# Substitutions in a minibinder against a Crossiella acetyltransferase

The target is a GNAT superfamily N-acetyltransferase from Crossiella.

Target sequence: MQMPGDLRLRPATFADLPETMAMHSRCSPASLRSRYHADGPHIPPRWVARLLLPRRGAALLAVRPDPGGDQVVGMGQLIFMPTPGTAEIALLVEDAWQHRGVGSALLRGLVSAAGERGLTLLSAWCLPERAGLHRAARRAGLAVLDGAESGVLHIPVPGRF

Starting binder: MKEELIEEIKKIIKKSSKDSHEVIEHIKFLSYEDLKDLLKFIKNIPESGPPKSIRFFILILED

Backbone model:
């Protein structure tokens, strides 16, 4: 499954903060709960800025280029964990763009970014009633392992060949 | 004081999951303002919900 041709992935910048806030406003409560594991989460703009420019990690955006500026339709984070070689990931795709390969593309981009940084294992958390991250990883051609805790999954990062 | 917020957040995390212990030592590195916002955010996590989003934000907000 391929992402729509008018979308592209790129690293996040601080200039993306207003449009990323707007993207959150377009997300349904269910999409926000799936991403943040909280009902009706209030995410301060300061926290969105940290999600865009993490001090120990990376962030990717899925954008639709527009003459008035890029429209953000999805985002993914890679956050370094205290355990060496590992990172946690999370994805958010606005509802109108879900089920179109955006999640899989973001996930591939995060795995590639992890490999460039020498990471070997990514972890993610899924609510039990939501299987979207598992599906995105499989569609991305990634190995997925269930973690010891319920809701945790692991994605091994391929070694550079 | 920041210490009171840290202890309150630690108590919530310890009740939620034993695996959240790996981030407990990182809570002290958050700013006072971020600790206040994190406690507010935690109040929106379902009672039966996992503390995984708390862990994620502790790591993201660490100075």
């Amino acid at each position: 499954m391929q992402m729509p041709g008018d979308l592209r992935l790129r690293p996040a910048t601080f200039a993306d903060l207003p449009e990323t806030m707007a993207m959150h406003s377009r997300c349904s409560p269910a999409s926000l709960r799936s991403r943040y594991h909280a009902d009706g989460p209030h995410i301060p703009p300061r926290w969105v800025a940290r999600l865009l420019l993490p001090r120990r990690g990376a962030a990717l955006l899925a954008v639709r280029p527009d003459p008035g500026g890029d429209q953000v339709v999805g985002m993914g984070q890679l956050i370094f964990m205290p355990t060496p070689g590992t990172a946690e990931i999370a994805l958010l795709v606005e509802d109108a763009w879900q089920h179109r390969g955006v999640g899989s593309a973001l996930l591939r981009g995060l795995v590639s970014a992890a490999g460039e940084r020498g990471l070997t294992l990514l972890s993610a958390w899924c609510l039990p009633e939501r299987a979207g991250l598992h599906r995105a990883a499989r569609r991305a051609g990634l190995a997925v392992l269930d973690g010891a805790e319920s809701g945790v999954l692991h994605i091994p990062v391929p070694g550079r060949f | 004081m920041k210490e009171e917020l840290i202890e309150e957040i630690k108590k919530i995390i310890k009740k939620s999951s034993k695996d959240s212990h790996e981030v407990i030592e990182h809570i002290k590195f958050l700013s006072y303002e971020d600790l206040k916002d994190l406690l507010k955010f935690i109040k929106n996590i379902p009672e039966s919900g996992p503390p995984k989003s708390i862990r994620f934000f502790i790591l993201i907000l660490e100075d």

All structures and changes in binding described here are computed, not measured.

## Step 1: p.Gly49Phe and p.Leu59Arg

Binder loop residue Gly49 has no steady contact, while Leu59, in helix 4, rests on target Ile79, Met81 and Pro82. What do larger side chains do here?

Prediction: Affinity is lower. Phe49 reaches target Trp125, Leu127 and Pro128, but Arg59 keeps only Ile79, and binder Arg55 loses its salt bridge to target Glu88. The losses may outweigh the new packing.

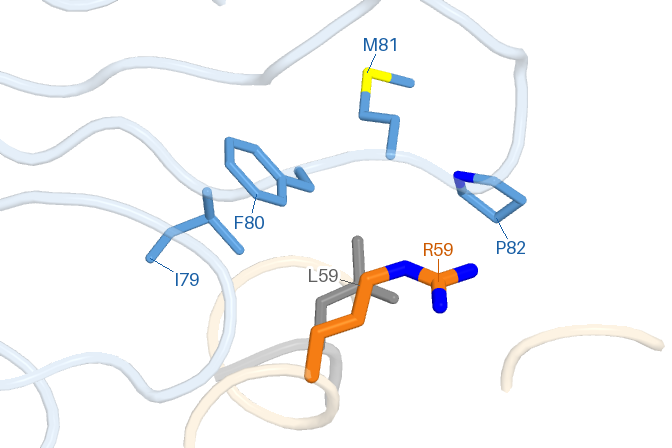
The p.Leu59Arg site near target Ile79, Met81 and Pro82, with the old side chain gray, the new one orange and target residues blue. Throughout, dashed lines are the polar contacts of just the one model drawn; a bond that most other predictions lack is treated as absent in the text.

## Step 2: p.Pro46Leu and p.Arg55Leu

Binder Pro46 grazes target Arg33 and the His37–Asp39 loop; Arg55 lies against target Met81 and pairs with Glu88. How do two leucines compare?

Prediction: They impair binding. Leu46 packs against target Arg33, His37 and Leu127, but Leu55 hardly reaches Met81 and cannot form the salt bridge, a plausible cost.

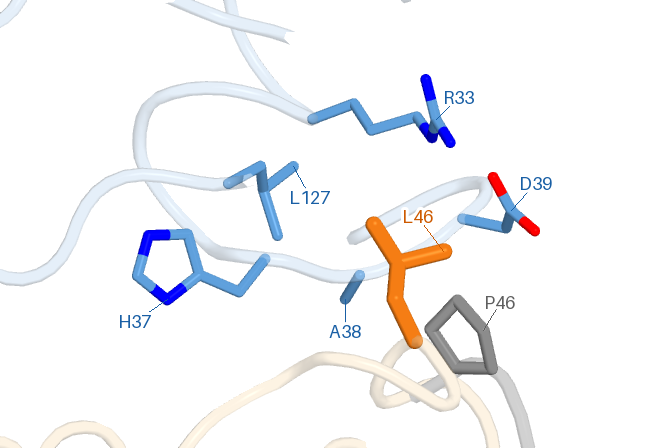
Binder p.Pro46Leu beside target Arg33, His37 and Leu127.

## Step 3: p.Lys52His, p.Phe57Trp and p.Leu59Arg

In helix 4, Lys52 touches target Trp125, Phe57 sits among target Tyr36, Ile43, Trp47 and Leu51, and Leu59 covers target Ile79, Met81 and Pro82. What if all three change?

Prediction: Affinity is higher, and this becomes the running best. Trp57 meets the same hydrophobic residues with a larger ring. His52 keeps Trp125 and hydrogen-bonds to target Glu88, whose salt bridge passes from binder Arg55 to Arg59. Both effects could help, though neither is isolated.

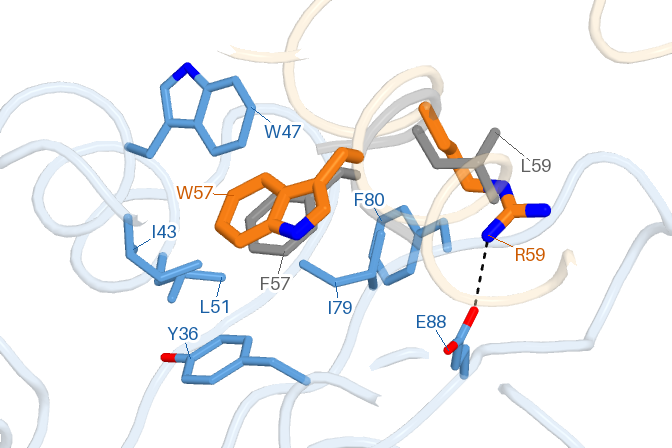
Binder p.Phe57Trp and p.Leu59Arg with target Tyr36, Trp47, Ile79 and Glu88.

## Step 4: p.Pro46Lys, p.Phe56Val and p.Trp57Glu

Binder Pro46 brushes target Arg33 and Asp39, Phe56 contacts target Leu51 and Glu88, and Trp57 occupies the hydrophobic patch. What follows from adding charges and removing rings?

Prediction: Affinity is far lower, with no reliable placement of the binder. A carboxylate in the hydrophobic patch is a likely culprit.

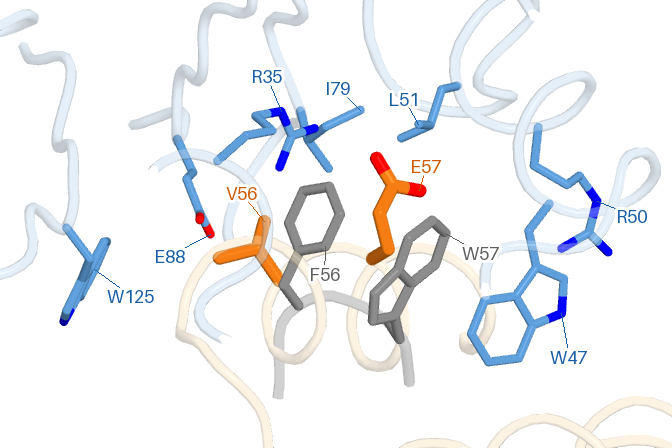
Binder p.Trp57Glu and p.Phe56Val, overlaid on the earlier pose, near target Trp47, Leu51 and Ile79.

## Step 5: p.Asp34Gly and p.Phe41Glu

In helix 3, Asp34 pairs with target Arg46 and hydrogen-bonds to Trp47; Phe41 nestles among target Tyr36, Ala38, Pro41, Ile43 and Trp47. How does the helix respond?

Prediction: Binding is severely impaired, and the pose is uncertain. Glycine removes the charge partner and may loosen the helix, while glutamate probably suits these nonpolar neighbours poorly.

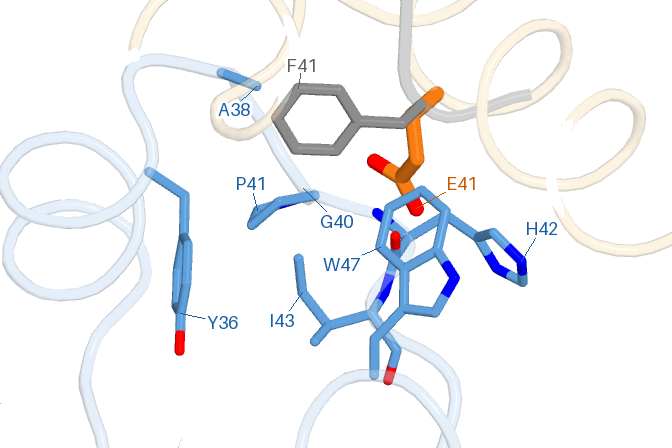
Binder p.Phe41Glu, overlaid on the earlier pose, among target Tyr36, Pro41, Ile43 and Trp47.

## Step 6: p.Asp37Ser, p.Trp57Phe and p.Leu61Gln

Binder Asp37 bonds to target His42 and Arg46, Trp57 covers the hydrophobic patch, and Leu61 leans on target Trp47. What do serine, phenylalanine and glutamine bring?

Prediction: Affinity falls sharply, and no dependable pose emerges. The starting binder docks with Phe57, so suspicion falls more on losing the charge at 37 or the hydrophobic side chain at 61.

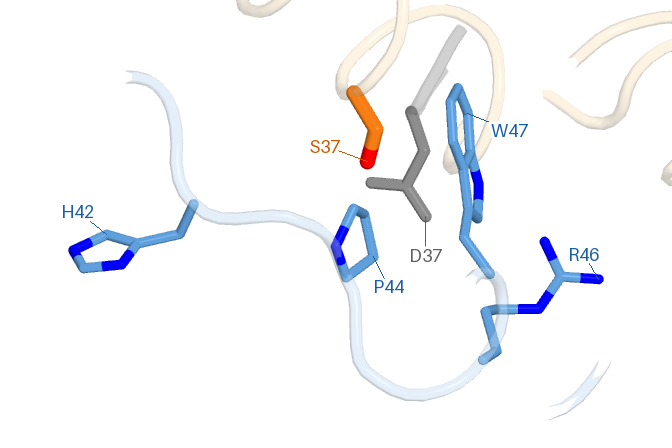
Binder p.Asp37Ser near target His42, Arg46 and Trp47.

## Step 7: p.Asp37Trp and p.Phe41Leu

Binder Asp37 engages target His42, Pro44, Arg46 and Trp47, and Phe41 reaches from target Tyr36 to Trp47. What happens when the aromatic ring moves a turn along the helix?

Prediction: Affinity is much lower. The binder shifts: Trp37 touches Pro44 and Trp47 without aspartate's polar bonds, Leu41 only grazes Tyr36, and Arg59 leaves target Glu88. Bulk seems a poor replacement for the acid.

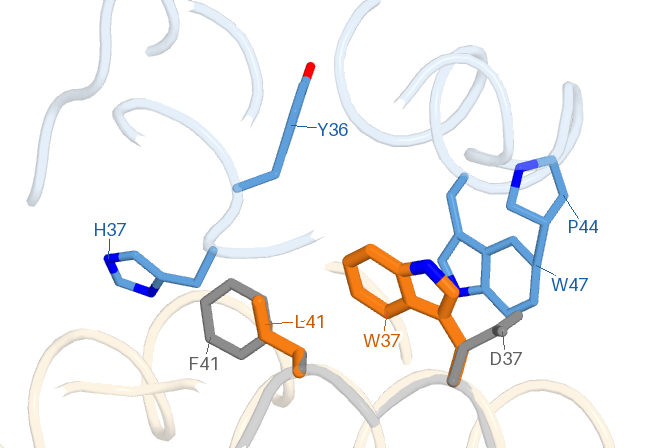
Binder p.Phe41Leu and p.Asp37Trp near target Tyr36, Pro44 and Trp47, with the old binder overlaid on the new pose.

## Step 8: p.Asp34Tyr, p.Asp37Met and p.Leu61Asp

Both binder aspartates pair with target Arg46, while Leu61 touches target Trp47 and bonds through its backbone to Arg50. Can acidic and hydrophobic positions trade roles?

Prediction: The exchange greatly impairs binding and leaves the pose unresolved. Arg46 presumably loses both acidic partners, while a charge lands beside Trp47.

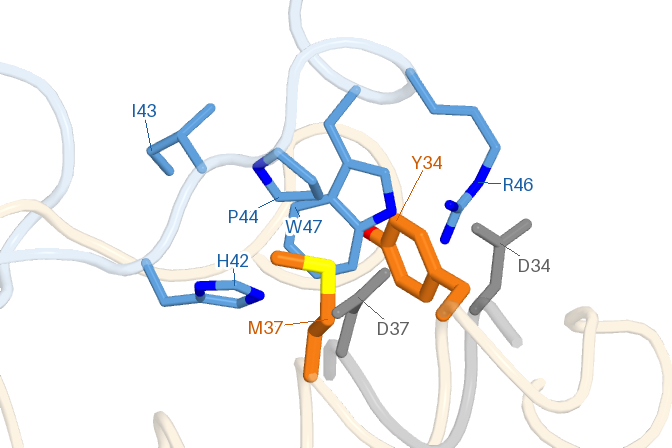
Binder p.Asp37Met and p.Asp34Tyr, overlaid on the earlier pose, near target His42, Arg46 and Trp47.

## Step 9: p.Gly49Phe and p.Ile60Val

Binder Gly49 has no lasting partner, and Ile60, in helix 4, contacts target Arg50 and Ile79. What comes of enlarging one and trimming the other?

Prediction: The pair improves binding and becomes the running best. Phe49 lies against target Arg33, His37 and Leu127; Val60 touches target Arg50, Leu51 and Ile79. The added ring may contribute, although it accompanied a decline in step 1, so context appears to matter.

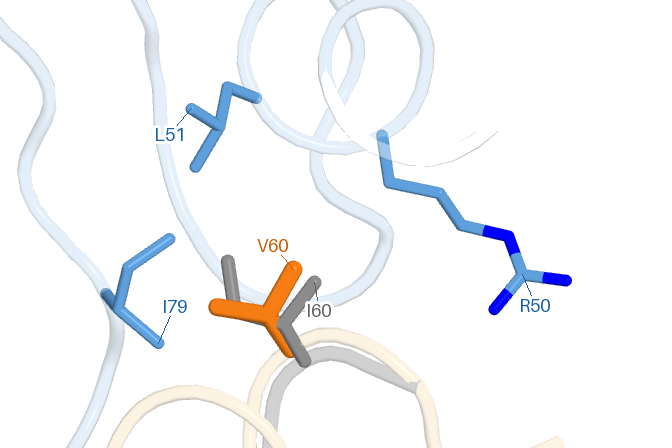
Binder p.Ile60Val against target Arg50, Leu51 and Ile79.

## Step 10: p.Pro46Ile and p.Phe56Tyr

Binder Pro46 skims target His37–Asp39, and Phe56 rests on target Leu51, Ile79 and Glu88. What do a branched chain and a hydroxyl add?

Prediction: Affinity is lower. Ile46 packs against target Arg33, His37, Ala38 and Leu127, and Tyr56 hydrogen-bonds to target Arg35. However, binder Asp37 and Lys40 release target His42, which might offset these gains.

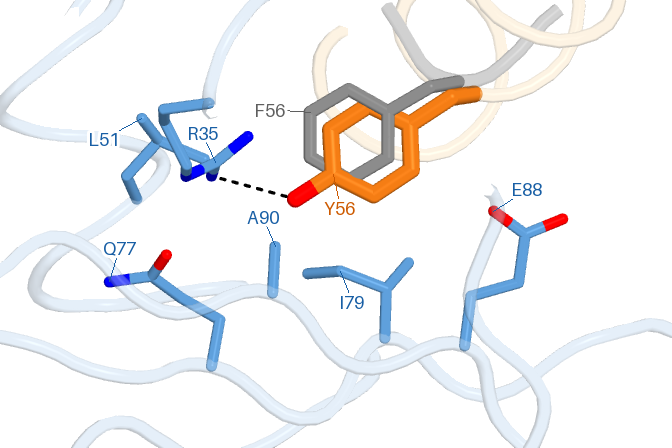
Binder p.Phe56Tyr near target Arg35, Leu51, Ile79 and Glu88.

## Step 11: p.Ile45Gln, p.Arg55Phe and p.Trp57Arg

Binder Ile45 grazes target His37 and Ala38, Arg55 now pairs with target Glu149, and Trp57 sits in the hydrophobic patch. How does redistributing charge and rings play out?

Prediction: Binding is strongly impaired, with no trustworthy pose. As in step 4, the patch may reject a charge at 57; losing the Glu149 salt bridge could also contribute.

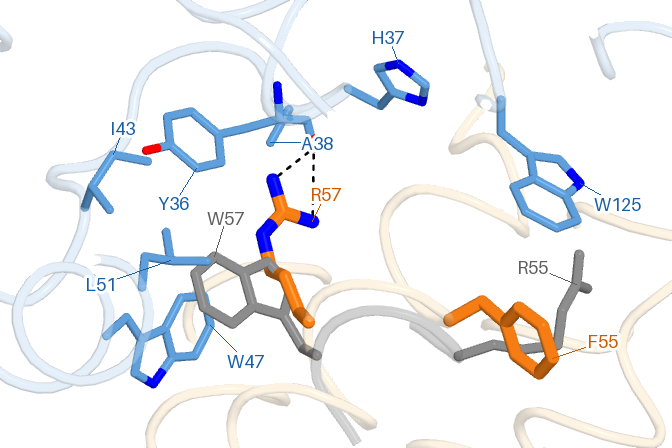
Binder p.Trp57Arg and p.Arg55Phe with target Tyr36, Ile43, Trp47 and Trp125.

## Step 12: p.Phe49Gln and p.His52Leu

Binder Phe49 covers target Arg33, His37 and Leu127; His52 touches target Trp125 and hydrogen-bonds to Glu88. What do side chains without rings do?

Prediction: Affinity drops. Gln49 retains only Leu127, and Leu52 only Trp125. Reduced packing and the missing hydrogen bond are both plausible causes.

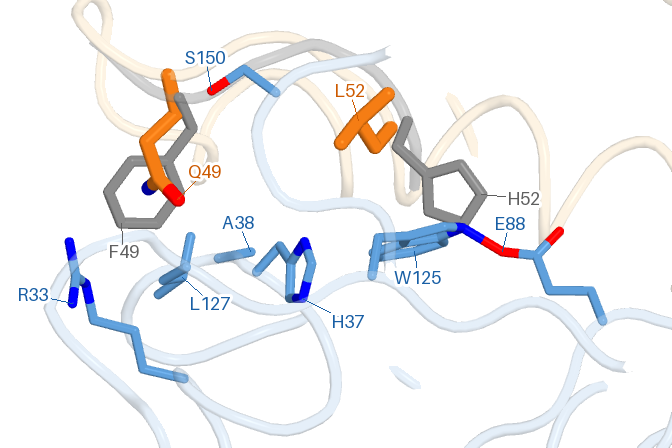
Binder p.Phe49Gln and p.His52Leu near target His37, Glu88, Trp125 and Leu127.

## Step 13: p.Phe41Leu and p.Pro46Ile

Binder Phe41 spans target Tyr36, Ala38, Pro41, Ile43 and Trp47, while Pro46 sits lightly beside target His37–Asp39. How does an aliphatic pair fare?

Prediction: It impairs binding. Leu41 keeps only Pro41, and the hold on target His42 disappears. Ile46 packs as in step 10, again apparently without enough benefit.

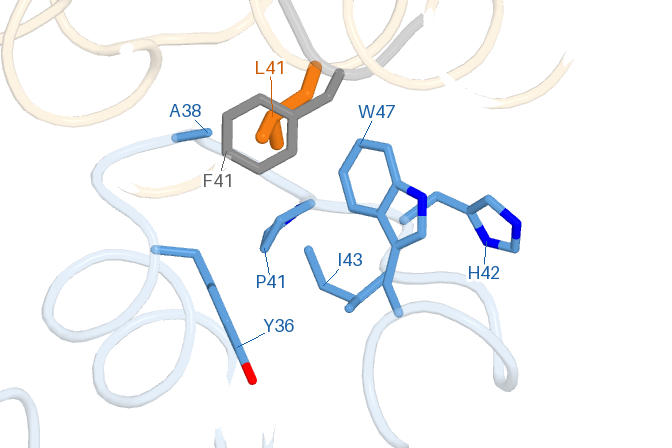
Binder p.Phe41Leu among target Tyr36, Pro41, Ile43 and Trp47.

## Step 14: p.Pro46Asn and p.His52Gln

Binder Pro46 scarcely meets target His37–Asp39, whereas His52 engages target Glu88 and Trp125. What changes with two amides?

Prediction: Affinity is lower. Asn46 makes only glancing contact, and Gln52 keeps Trp125 but misses Glu88. Histidine's geometry may suit that hydrogen bond better, and proline may steady the binder's loop.

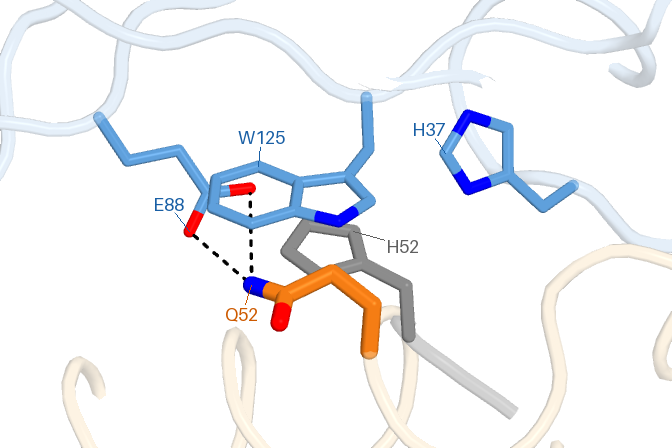
Binder p.His52Gln beside target His37, Glu88 and Trp125.

## Step 15: p.Lys14Arg, p.Phe41Leu and p.Asn44Lys

Binder Lys14, in helix 1, has no steady contact. Phe41 lies between target Tyr36 and Trp47, and Asn44 forms a backbone hydrogen bond with target Asp39. What is the combined effect?

Prediction: Affinity is essentially unchanged, and the running best stays. Arg14 remains unengaged, Leu41 keeps only target Pro41, and the His42 contacts vanish. Lys44 adds a hydrogen bond to the backbone of target Gly40, perhaps compensating. Neither Phe41 nor contact with His42 looks indispensable.

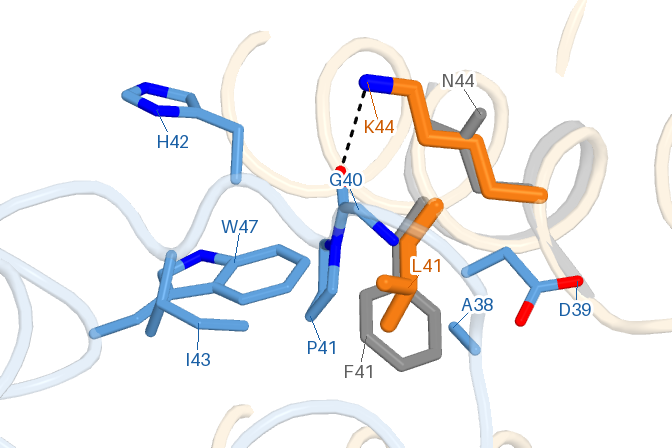
Binder p.Phe41Leu and p.Asn44Lys along the target's Ala38–Ile43 loop.

## Step 16: p.Leu38Ala and p.Lys40Tyr

In helix 3, Leu38 touches target Trp47 and Lys40 touches target His42. What results from shrinking one and making the other aromatic?

Prediction: Affinity is far lower. Both positions keep their partners, but binder Asp37 loses His42 and Phe41 loses target Tyr36. Alanine probably covers Trp47 less well, though the contacts do not fully explain so large a drop.

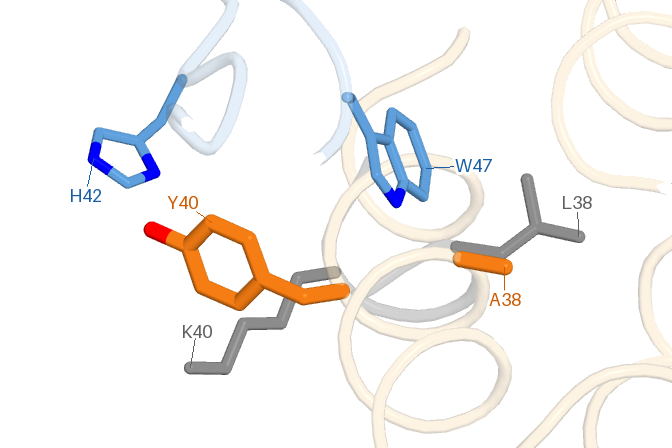
Binder p.Leu38Ala and p.Lys40Tyr beside target Trp47 and His42.

## The final design

The overall best comes from step 9 and carries p.Gly49Phe, p.Lys52His, p.Phe57Trp, p.Leu59Arg and p.Ile60Val. Its predicted affinity is far higher than the starting binder's, and its interface is modelled with confidence.

Final binder: MKEELIEEIKKIIKKSSKDSHEVIEHIKFLSYEDLKDLLKFIKNIPESFPPHSIRFWIRVLED

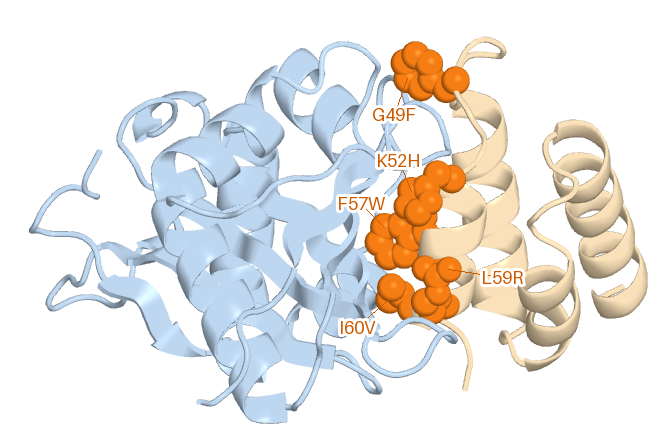
The final complex, with the target pale blue, the binder pale orange and side chains that differ from the start as orange spheres.

## What this target wants

Because substitutions came in groups, individual preferences remain inferences. The predictions favor hydrophobic cover around target Trp47 and its neighbours: an aromatic ring at binder 57, preferably Phe41, and leucines at 38 and 61. Binder Phe56 and Val60 extend that cover to target Leu51 and Ile79, while Phe49 reaches target His37 and Leu127.

Around this core, they favor complementary polar groups: binder Asp34 and Asp37 for target Arg46, His52 and Arg59 for target Glu88, and Arg55 for target Glu149.

They argue against charges at binder 41, 57 or 61, removing the helix 3 aspartates, and combining Ala38 with Tyr40. No variant replacing Pro46 improves predicted binding, even when it adds contacts.